The starting design was a 94-residue minibinder against a DUF6894 domain-containing protein from Mesorhizobium.

Target sequence: MHKNTDLKRVACALSTATRFSILQQGLAHMERFYFDLYNAETQIDEEGQLFPSRERAGAEALRILHDVARDEIPEGDHRRITVKMLNENREQIFEASLTMASLWS

Starting design: MEKKKLKHPVHVTEWLDENGKILRSTTFPYGSEKDEDGYYYRKPSGKPPTTEDFFEAFEEYLKLLEKAQNGEITYEEYKKIAEEKFGVKVEVNN

Computed backbone of the complex, before any changes:
């Protein structure tokens, strides 16, 4: 339950109420999220990353999308890149997509 | 089919419930709404933004969002800047 490159989950070894409270508070707020990328090819995230909230993880999904898009700005009329964010049960809770398109009216 | 007028990316985000229902969506339309020359944002030099300018603006938006999430600014401050500077639109479906 520790040392497996996670963020040091040491709840069982707590020495004091204050130390236990600090560690338990940190552990209780961290959740793993997965980021699947849908581009010309699909990349499934099997490792995930820990975040203190889904909002922080959602910002990471946007950064992934942003970084990929800057490297892959399409030439053509339409291009869509999508990052799907999933919770620990691999249920999708967030989606960020970028569409390279003219907004016609 | 209309002639292509803007090529800048448009970001859309959607928060979903467990059934796939959209709870909230956010659109970052920078460069998609236009002034007289077809651009939402214009550089201090007066020139229209490039695609690189769009990605730079989105980076600034991401940093703003992070400040709000870190508590460095309030949500009200974030919302005002996001709407006024970047044209961000948020729709809540509950």
């Amino acid at each position: 339950m520790h040392k497996n490159t996670d963020l040091k989950r040491v709840a069982c070894a707590l020495s004091t109420a204050t130390r236990f409270s600090i560690l338990q508070q940190g552990l209780a707020h961290m959740e793993r999220f997965y980021f699947d990328l849908y581009n010309a090819e699909t990349q499934i995230d099997e490792e995930g990353q820990l975040f203190p909230s889904r909002e922080r993880a959602g910002a990471e999904a946007l950064r992934i999308l942003h970084d990929v898009a800057r490297d892959e700005i399409p030439e053509g009329d339409h291009r869509r890149i999508t990052v799907k964010m999933l919770n620990e049960n691999r249920e999708q809770i967030f989606e960020a997509s970028l569409t390279m398109a003219s907004l016609w009216s | 089919m209309e002639k292509k007028k803007l090529k800048h990316p448009v970001h859309v985000t959607e928060w979903l419930d467990e059934n796939g229902k959209i709870l909230r969506s956010t659109t970052f339309p920078y460069g998609s709404e236009k002034d007289e020359d077809g651009y939402y944002y214009r550089k201090p030099s007066g020139k229209p933004p490039t695609t690189e300018d769009f990605f730079e603006a989105f980076e600034e938006y991401l940093k703003l969002l992070e400040k709000a999430q870190n508590g460095e600014i309030t949500y009200e401050e974030y919302k005002k800047i996001a709407e006024e500077k970047f044209g961000v639109k948020v729709e809540v479906n509950n």

All structures and binding outcomes described here came from computer prediction, not experiment.

The binder's first strand lay along the target's last strand, with binder V10, V12, E14 and L16 making backbone hydrogen bonds to target T99, S97, E95 and I93. Binder W15 sat between that strand and a target helix. The binder's own helix followed the target helix, with F55, F58, E59 and L62 gathered around target H66. Each design was made from, and compared with, the template, meaning the best design up to that point.

## Design 1

Together, E2I, K3R, V10A and E66R were computed to be strongly unfavorable. Binder A10 kept the backbone bond to target T99, but R66 replaced a salt bridge to target R63 with a like charge, and binder W15 slipped off target E55 and I93. Repulsion may have contributed, though no substitution was isolated.

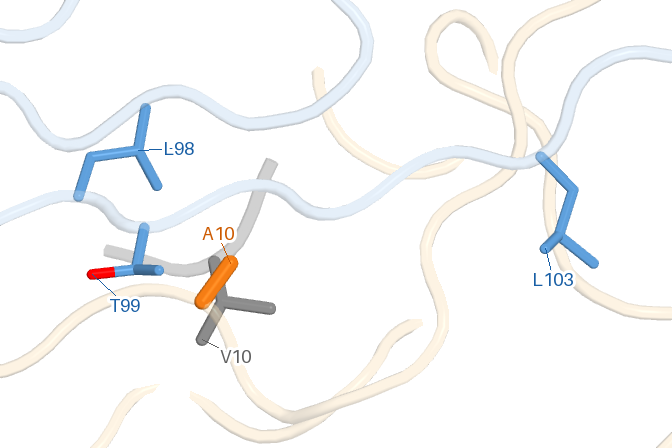
V10A near target L98, T99 and L103, with the old side chain gray, the new one orange and target residues blue. These views use one predicted model apiece and draw its polar contacts as dashes; the text follows the consensus of the predictions, so the two can differ.

## Design 2

Predicted binding was weaker with E2S, H11S, W15F and Q69F. Binder W15 had reached target R54, E55, G58, M85, I93 and F94, whereas the smaller F15 held only F94, a plausible cost. Binder S11 gave up the histidine's packing on target L65 and L98, while F69 added contact with target A59.

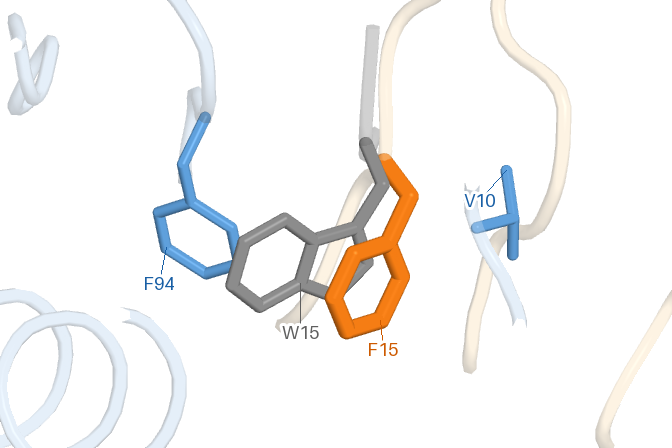
W15F near target V10 and F94, with the old binder overlaid on the new pose.

## Design 3

V12P alone made predicted binding much weaker. The binder's backbone bond to target S97 disappeared, as did the neighboring one from binder V10 to target T99. Proline has no amide hydrogen to donate and fits poorly within a sheet, so it probably disrupted the strand pairing.

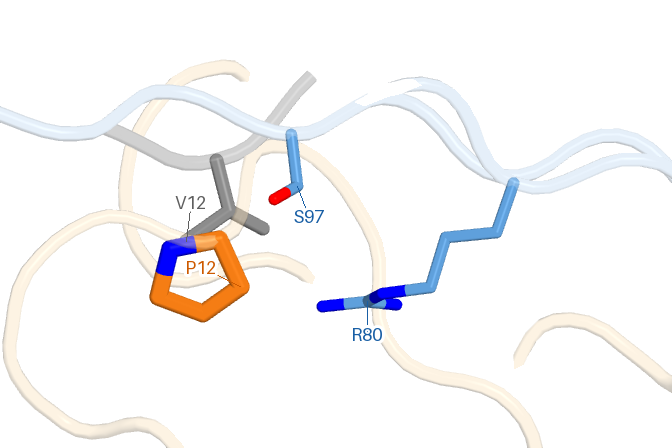
V12P near target R80 and S97.

## Design 4

The combination of K3F, T13L, F54W and F55Y was computed to be highly unfavorable, and the binder could not be placed reliably. In the template, binder T13 had touched target L62, F94 and A96, F54 had met target L98, and F55 had rested on the target helix. Enlarging all three may have crowded the interface.

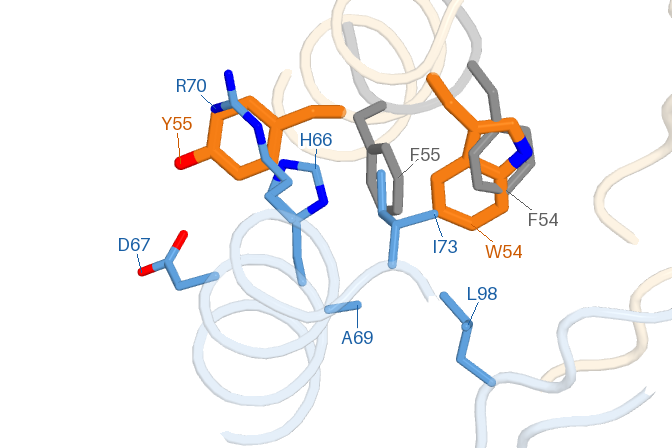
F55Y and F54W overlaid on the earlier pose, near target H66, A69, R70, I73 and L98.

## Design 5

With E59K, predicted binding weakened. The binder glutamate had formed a salt bridge with target R63 and a hydrogen bond with target H66, while lysine only grazed H66. A new salt bridge from binder E56 to target R70 apparently did not make up for putting positive charge beside R63.

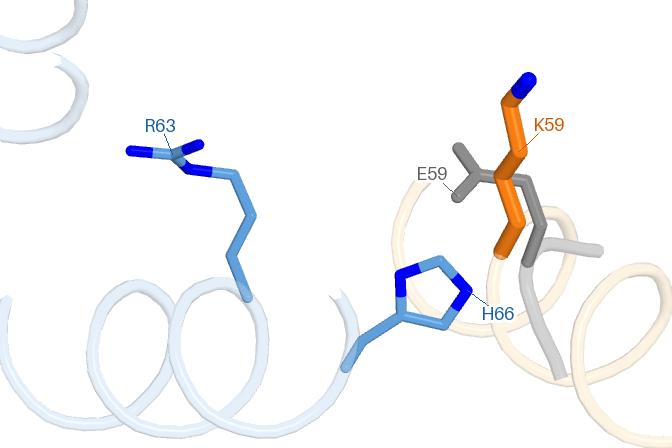
E59K near target R63 and H66.

## Design 6

L62V was computed to be very unfavorable. The binder leucine had packed against target L62, R63 and H66, but valine reached only R63, and binder E59 lost its salt bridge. The shorter, branched side chain probably left a gap between the helices.

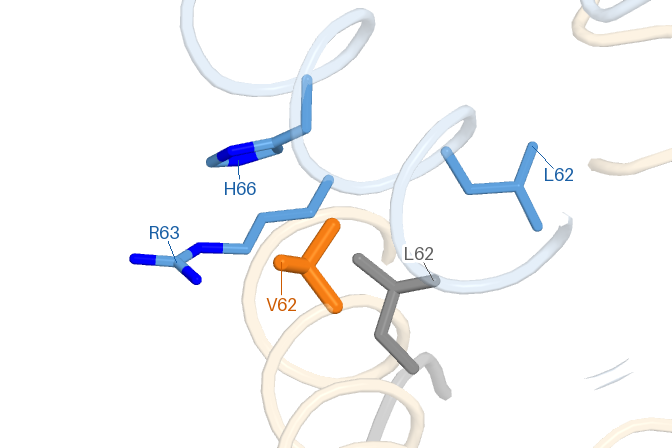
Binder L62V near target L62, R63 and H66.

## Design 7

K5S, L16V, E18H and Q69K gave far weaker predicted binding. Binder V16 lost the leucine's backbone bond to target I93 and its packing on Q92 and I93. At the end of the binder helix, K69 lost the glutamine's hold on target E55 and R56. Either loss could have mattered.

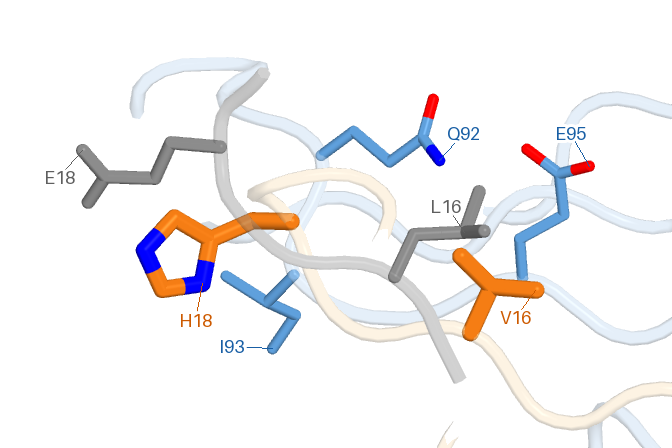
L16V and E18H near target Q92, I93 and E95, with the old binder overlaid on the new pose.

## Design 8

Predicted binding fell sharply with E2Y, L16F, F58D and E66R, and no dependable pose emerged. Binder F58 had packed on target H66, and E66 had paired with target R63. Burying an aspartate and reversing that charge were both plausible liabilities, but could not be separated from the other substitutions.

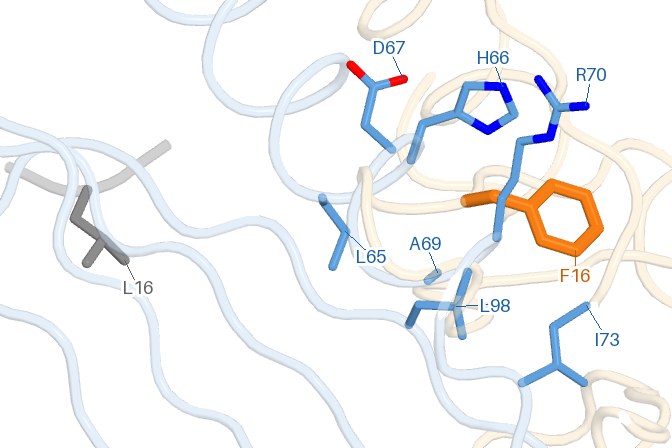
L16F overlaid on the earlier pose, with target L65, H66, A69, R70, I73 and L98 shown.

## Design 9

T51I was computed to be favorable, and this design became the template. Both side chains, early in the binder helix, packed on target I73, so the contacts alone did not explain the gain. Isoleucine may simply have suited a nonpolar neighbor better than threonine's hydroxyl did.

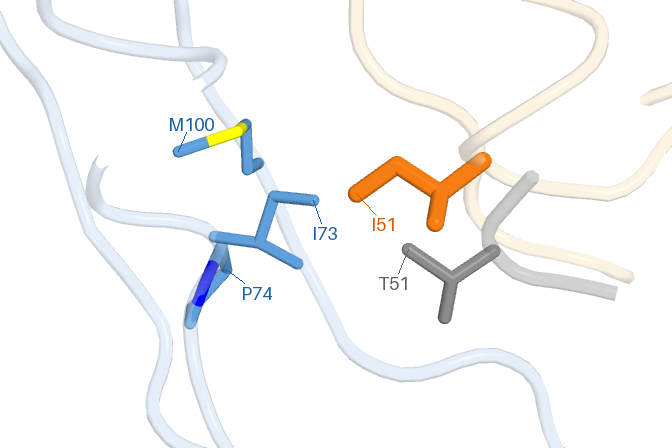
T51I near target I73, P74 and M100.

## Design 10

H8L led to weaker predicted binding. The binder histidine had brushed target T99 and L103, and leucine brushed only T99. Farther away, binder I51 lost target I73 and F55 lost target L98, suggesting a shift in how the binder sat.

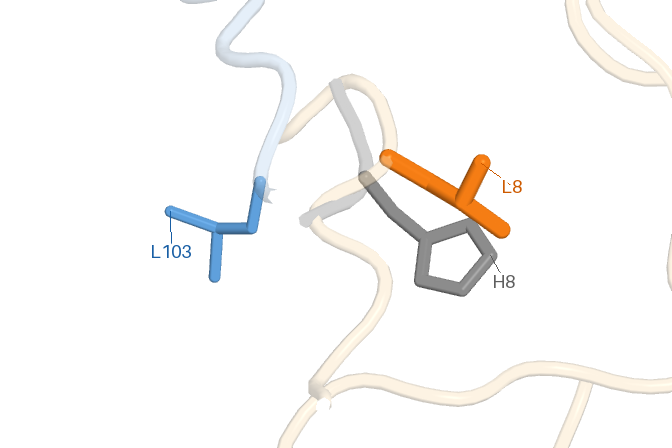
H8L near target L103.

## Design 11

Predicted binding was stronger with L6V, H11S, E14D and Q69M, and all four joined T51I in the template. Binder V6 and K4 gained backbone bonds to target L103 and S105, extending the strand pairing. Binder S11 traded packing for a hydrogen bond to the backbone of target S97. The shorter D14 kept its backbone bond to target E95 without the close approach of like charges, and M69 packed on target R56 and A59.

No single substitution could be credited, and H11S had also appeared in the unfavorable design 2. The gain came despite binder I51 losing contact with target I73.

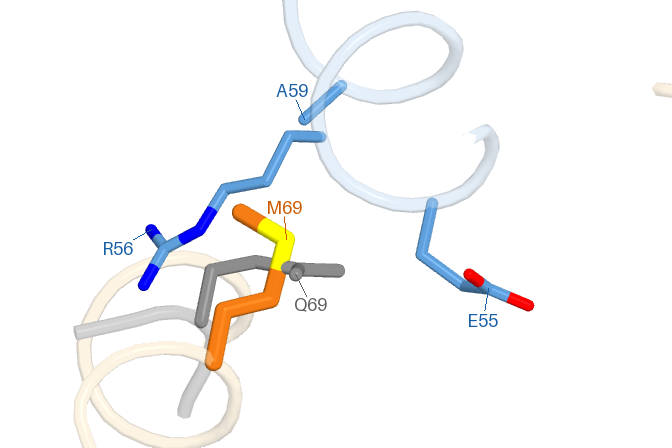
Q69M near target E55, R56 and A59.

## Design 12

As a set, K4V, K7L, L16R and F55L were computed to be unfavorable. Binder V4 lost its backbone bonds to target S105, R16 lost target Q92, and L55 fell short of target I73 and L98, which phenylalanine had reached. Binder L7 gained a backbone bond to target A101, apparently too little to compensate.

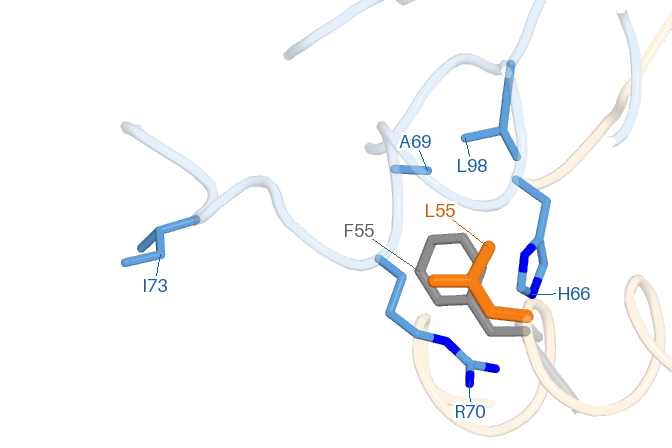
F55L near target H66, A69, R70, I73 and L98.

## Design 13

E56Q left predicted binding about the same and was not kept. Either side chain on the binder helix only skimmed target R70, so the charge seemed to contribute little.

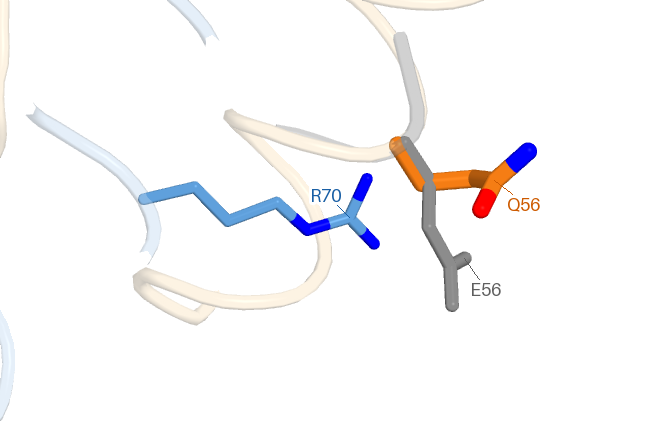
E56Q near target R70.

## Design 14

Y41H was computed to be roughly neutral, and the template stood. The tyrosine, on the binder's fourth strand, had no lasting target contact, and histidine merely grazed target L103, consistent with a peripheral position.

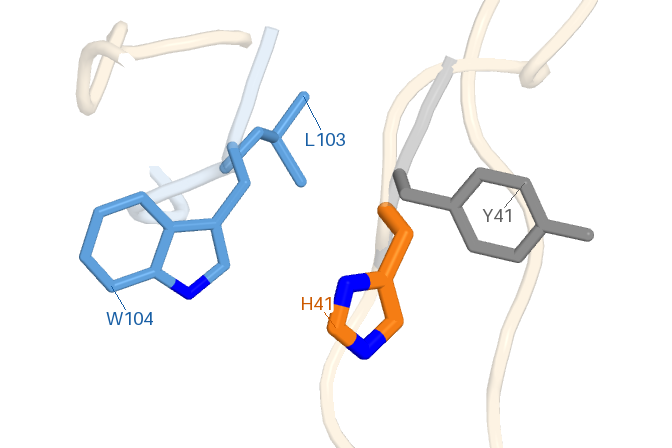
Y41H near target L103 and W104.

## Design 15

Predicted binding was essentially unchanged by E52D, which was not carried forward. Shortening the binder side chain broke its salt bridge with target R70, suggesting that this pair was dispensable.

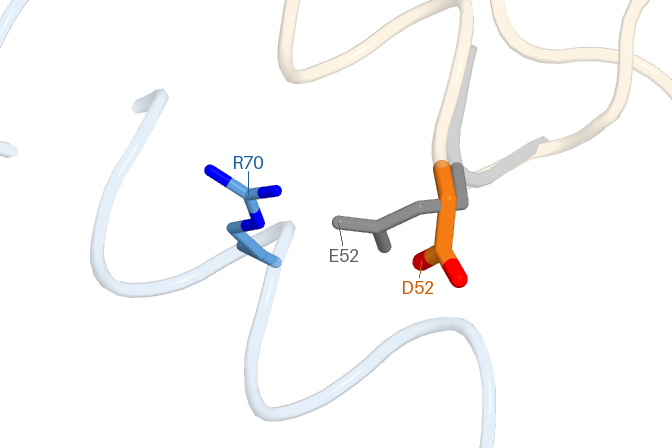
E52D near target R70.

## Design 16

K3L, L16A, Y39L and E59K together were computed to be markedly unfavorable. Binder L3 lost target W104, and A16 kept its backbone bond to target I93 but no longer reached Q92. Binder K59 again gave up the salt bridge to target R63. E59K had been unfavorable alone, so it probably explained part of the decline.

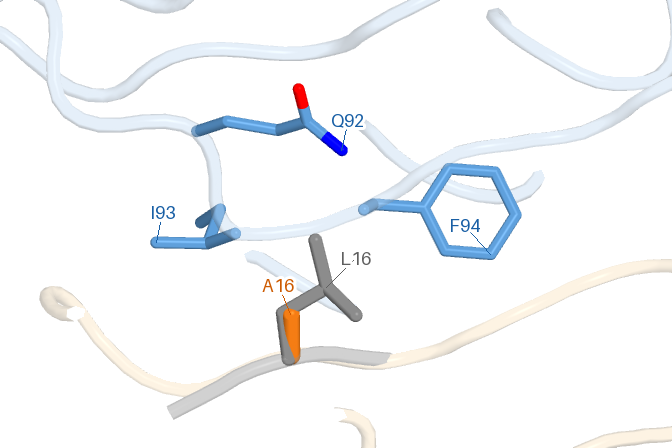
L16A near target Q92, I93 and F94.

## Design 17

With V6P, L16F, S32A and Y40D, predicted binding was much weaker. Binder P6 lost the backbone bond to target L103, and K4 lost its pairing with target S105, echoing the earlier proline in this strand. Binder A32 and D40 lost faint contacts around target L103. Although binder F16 spread onto target F94 and E95, its own effect was not isolated.

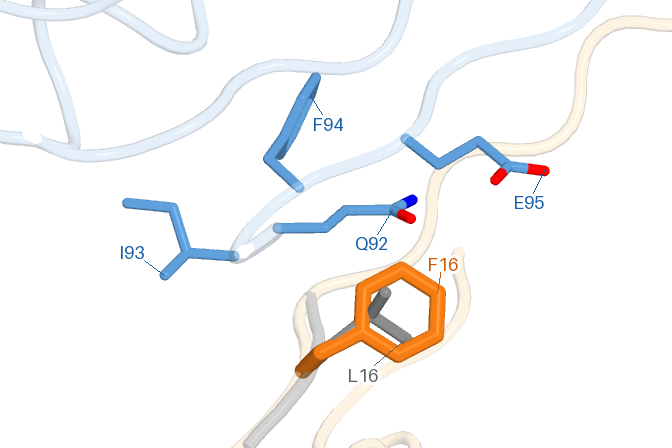
L16F near target Q92, I93, F94 and E95.

## The final design

Design 11 was the best overall, carrying L6V, H11S, E14D, T51I and Q69M. Its interface was modelled with confidence, and its predicted binding was far stronger than that of the starting design.

Final sequence: MEKKKVKHPVSVTDWLDENGKILRSTTFPYGSEKDEDGYYYRKPSGKPPTIEDFFEAFEEYLKLLEKAMNGEITYEEYKKIAEEKFGVKVEVNN

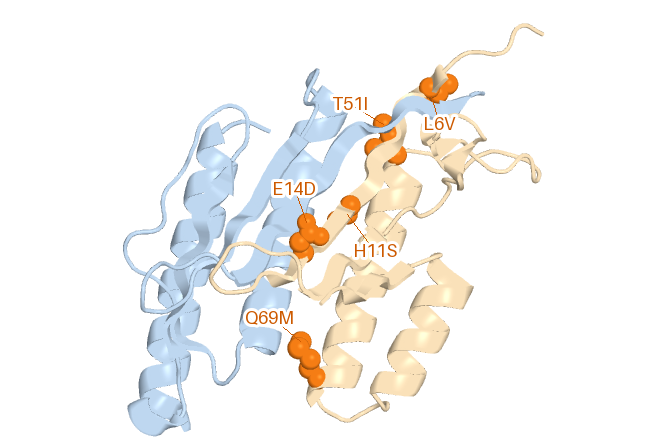
The final complex, with the target pale blue, the binder pale orange and side chains that differ from the start as orange spheres.

## What the target wants

The predictions favored an unbroken binder strand, from position 4 to 16, paired with target I93 through S105. Proline was unfavorable alone at binder position 12 and probably harmful at 6. The best design kept a large aromatic, W15, between the target's strand and helix, and L16 against target Q92 and I93, although neither was changed in isolation.

On the binder helix, the clearest predicted preferences were leucine over valine at 62, glutamate over lysine at 59 opposite target R63, and isoleucine over threonine at 51. Phenylalanines at 54, 55 and 58, covering target L98 and the helix from H66 to I73, were replaced only in unfavorable combinations. V6, S11, D14 and M69 were favored as a group, while binder positions 41, 52 and 56 tolerated conservative changes. The predictions argued against interrupting the strand pairing, replacing binder H8 with leucine, shrinking the packed hydrophobic side chains, or placing positive charge opposite target R63.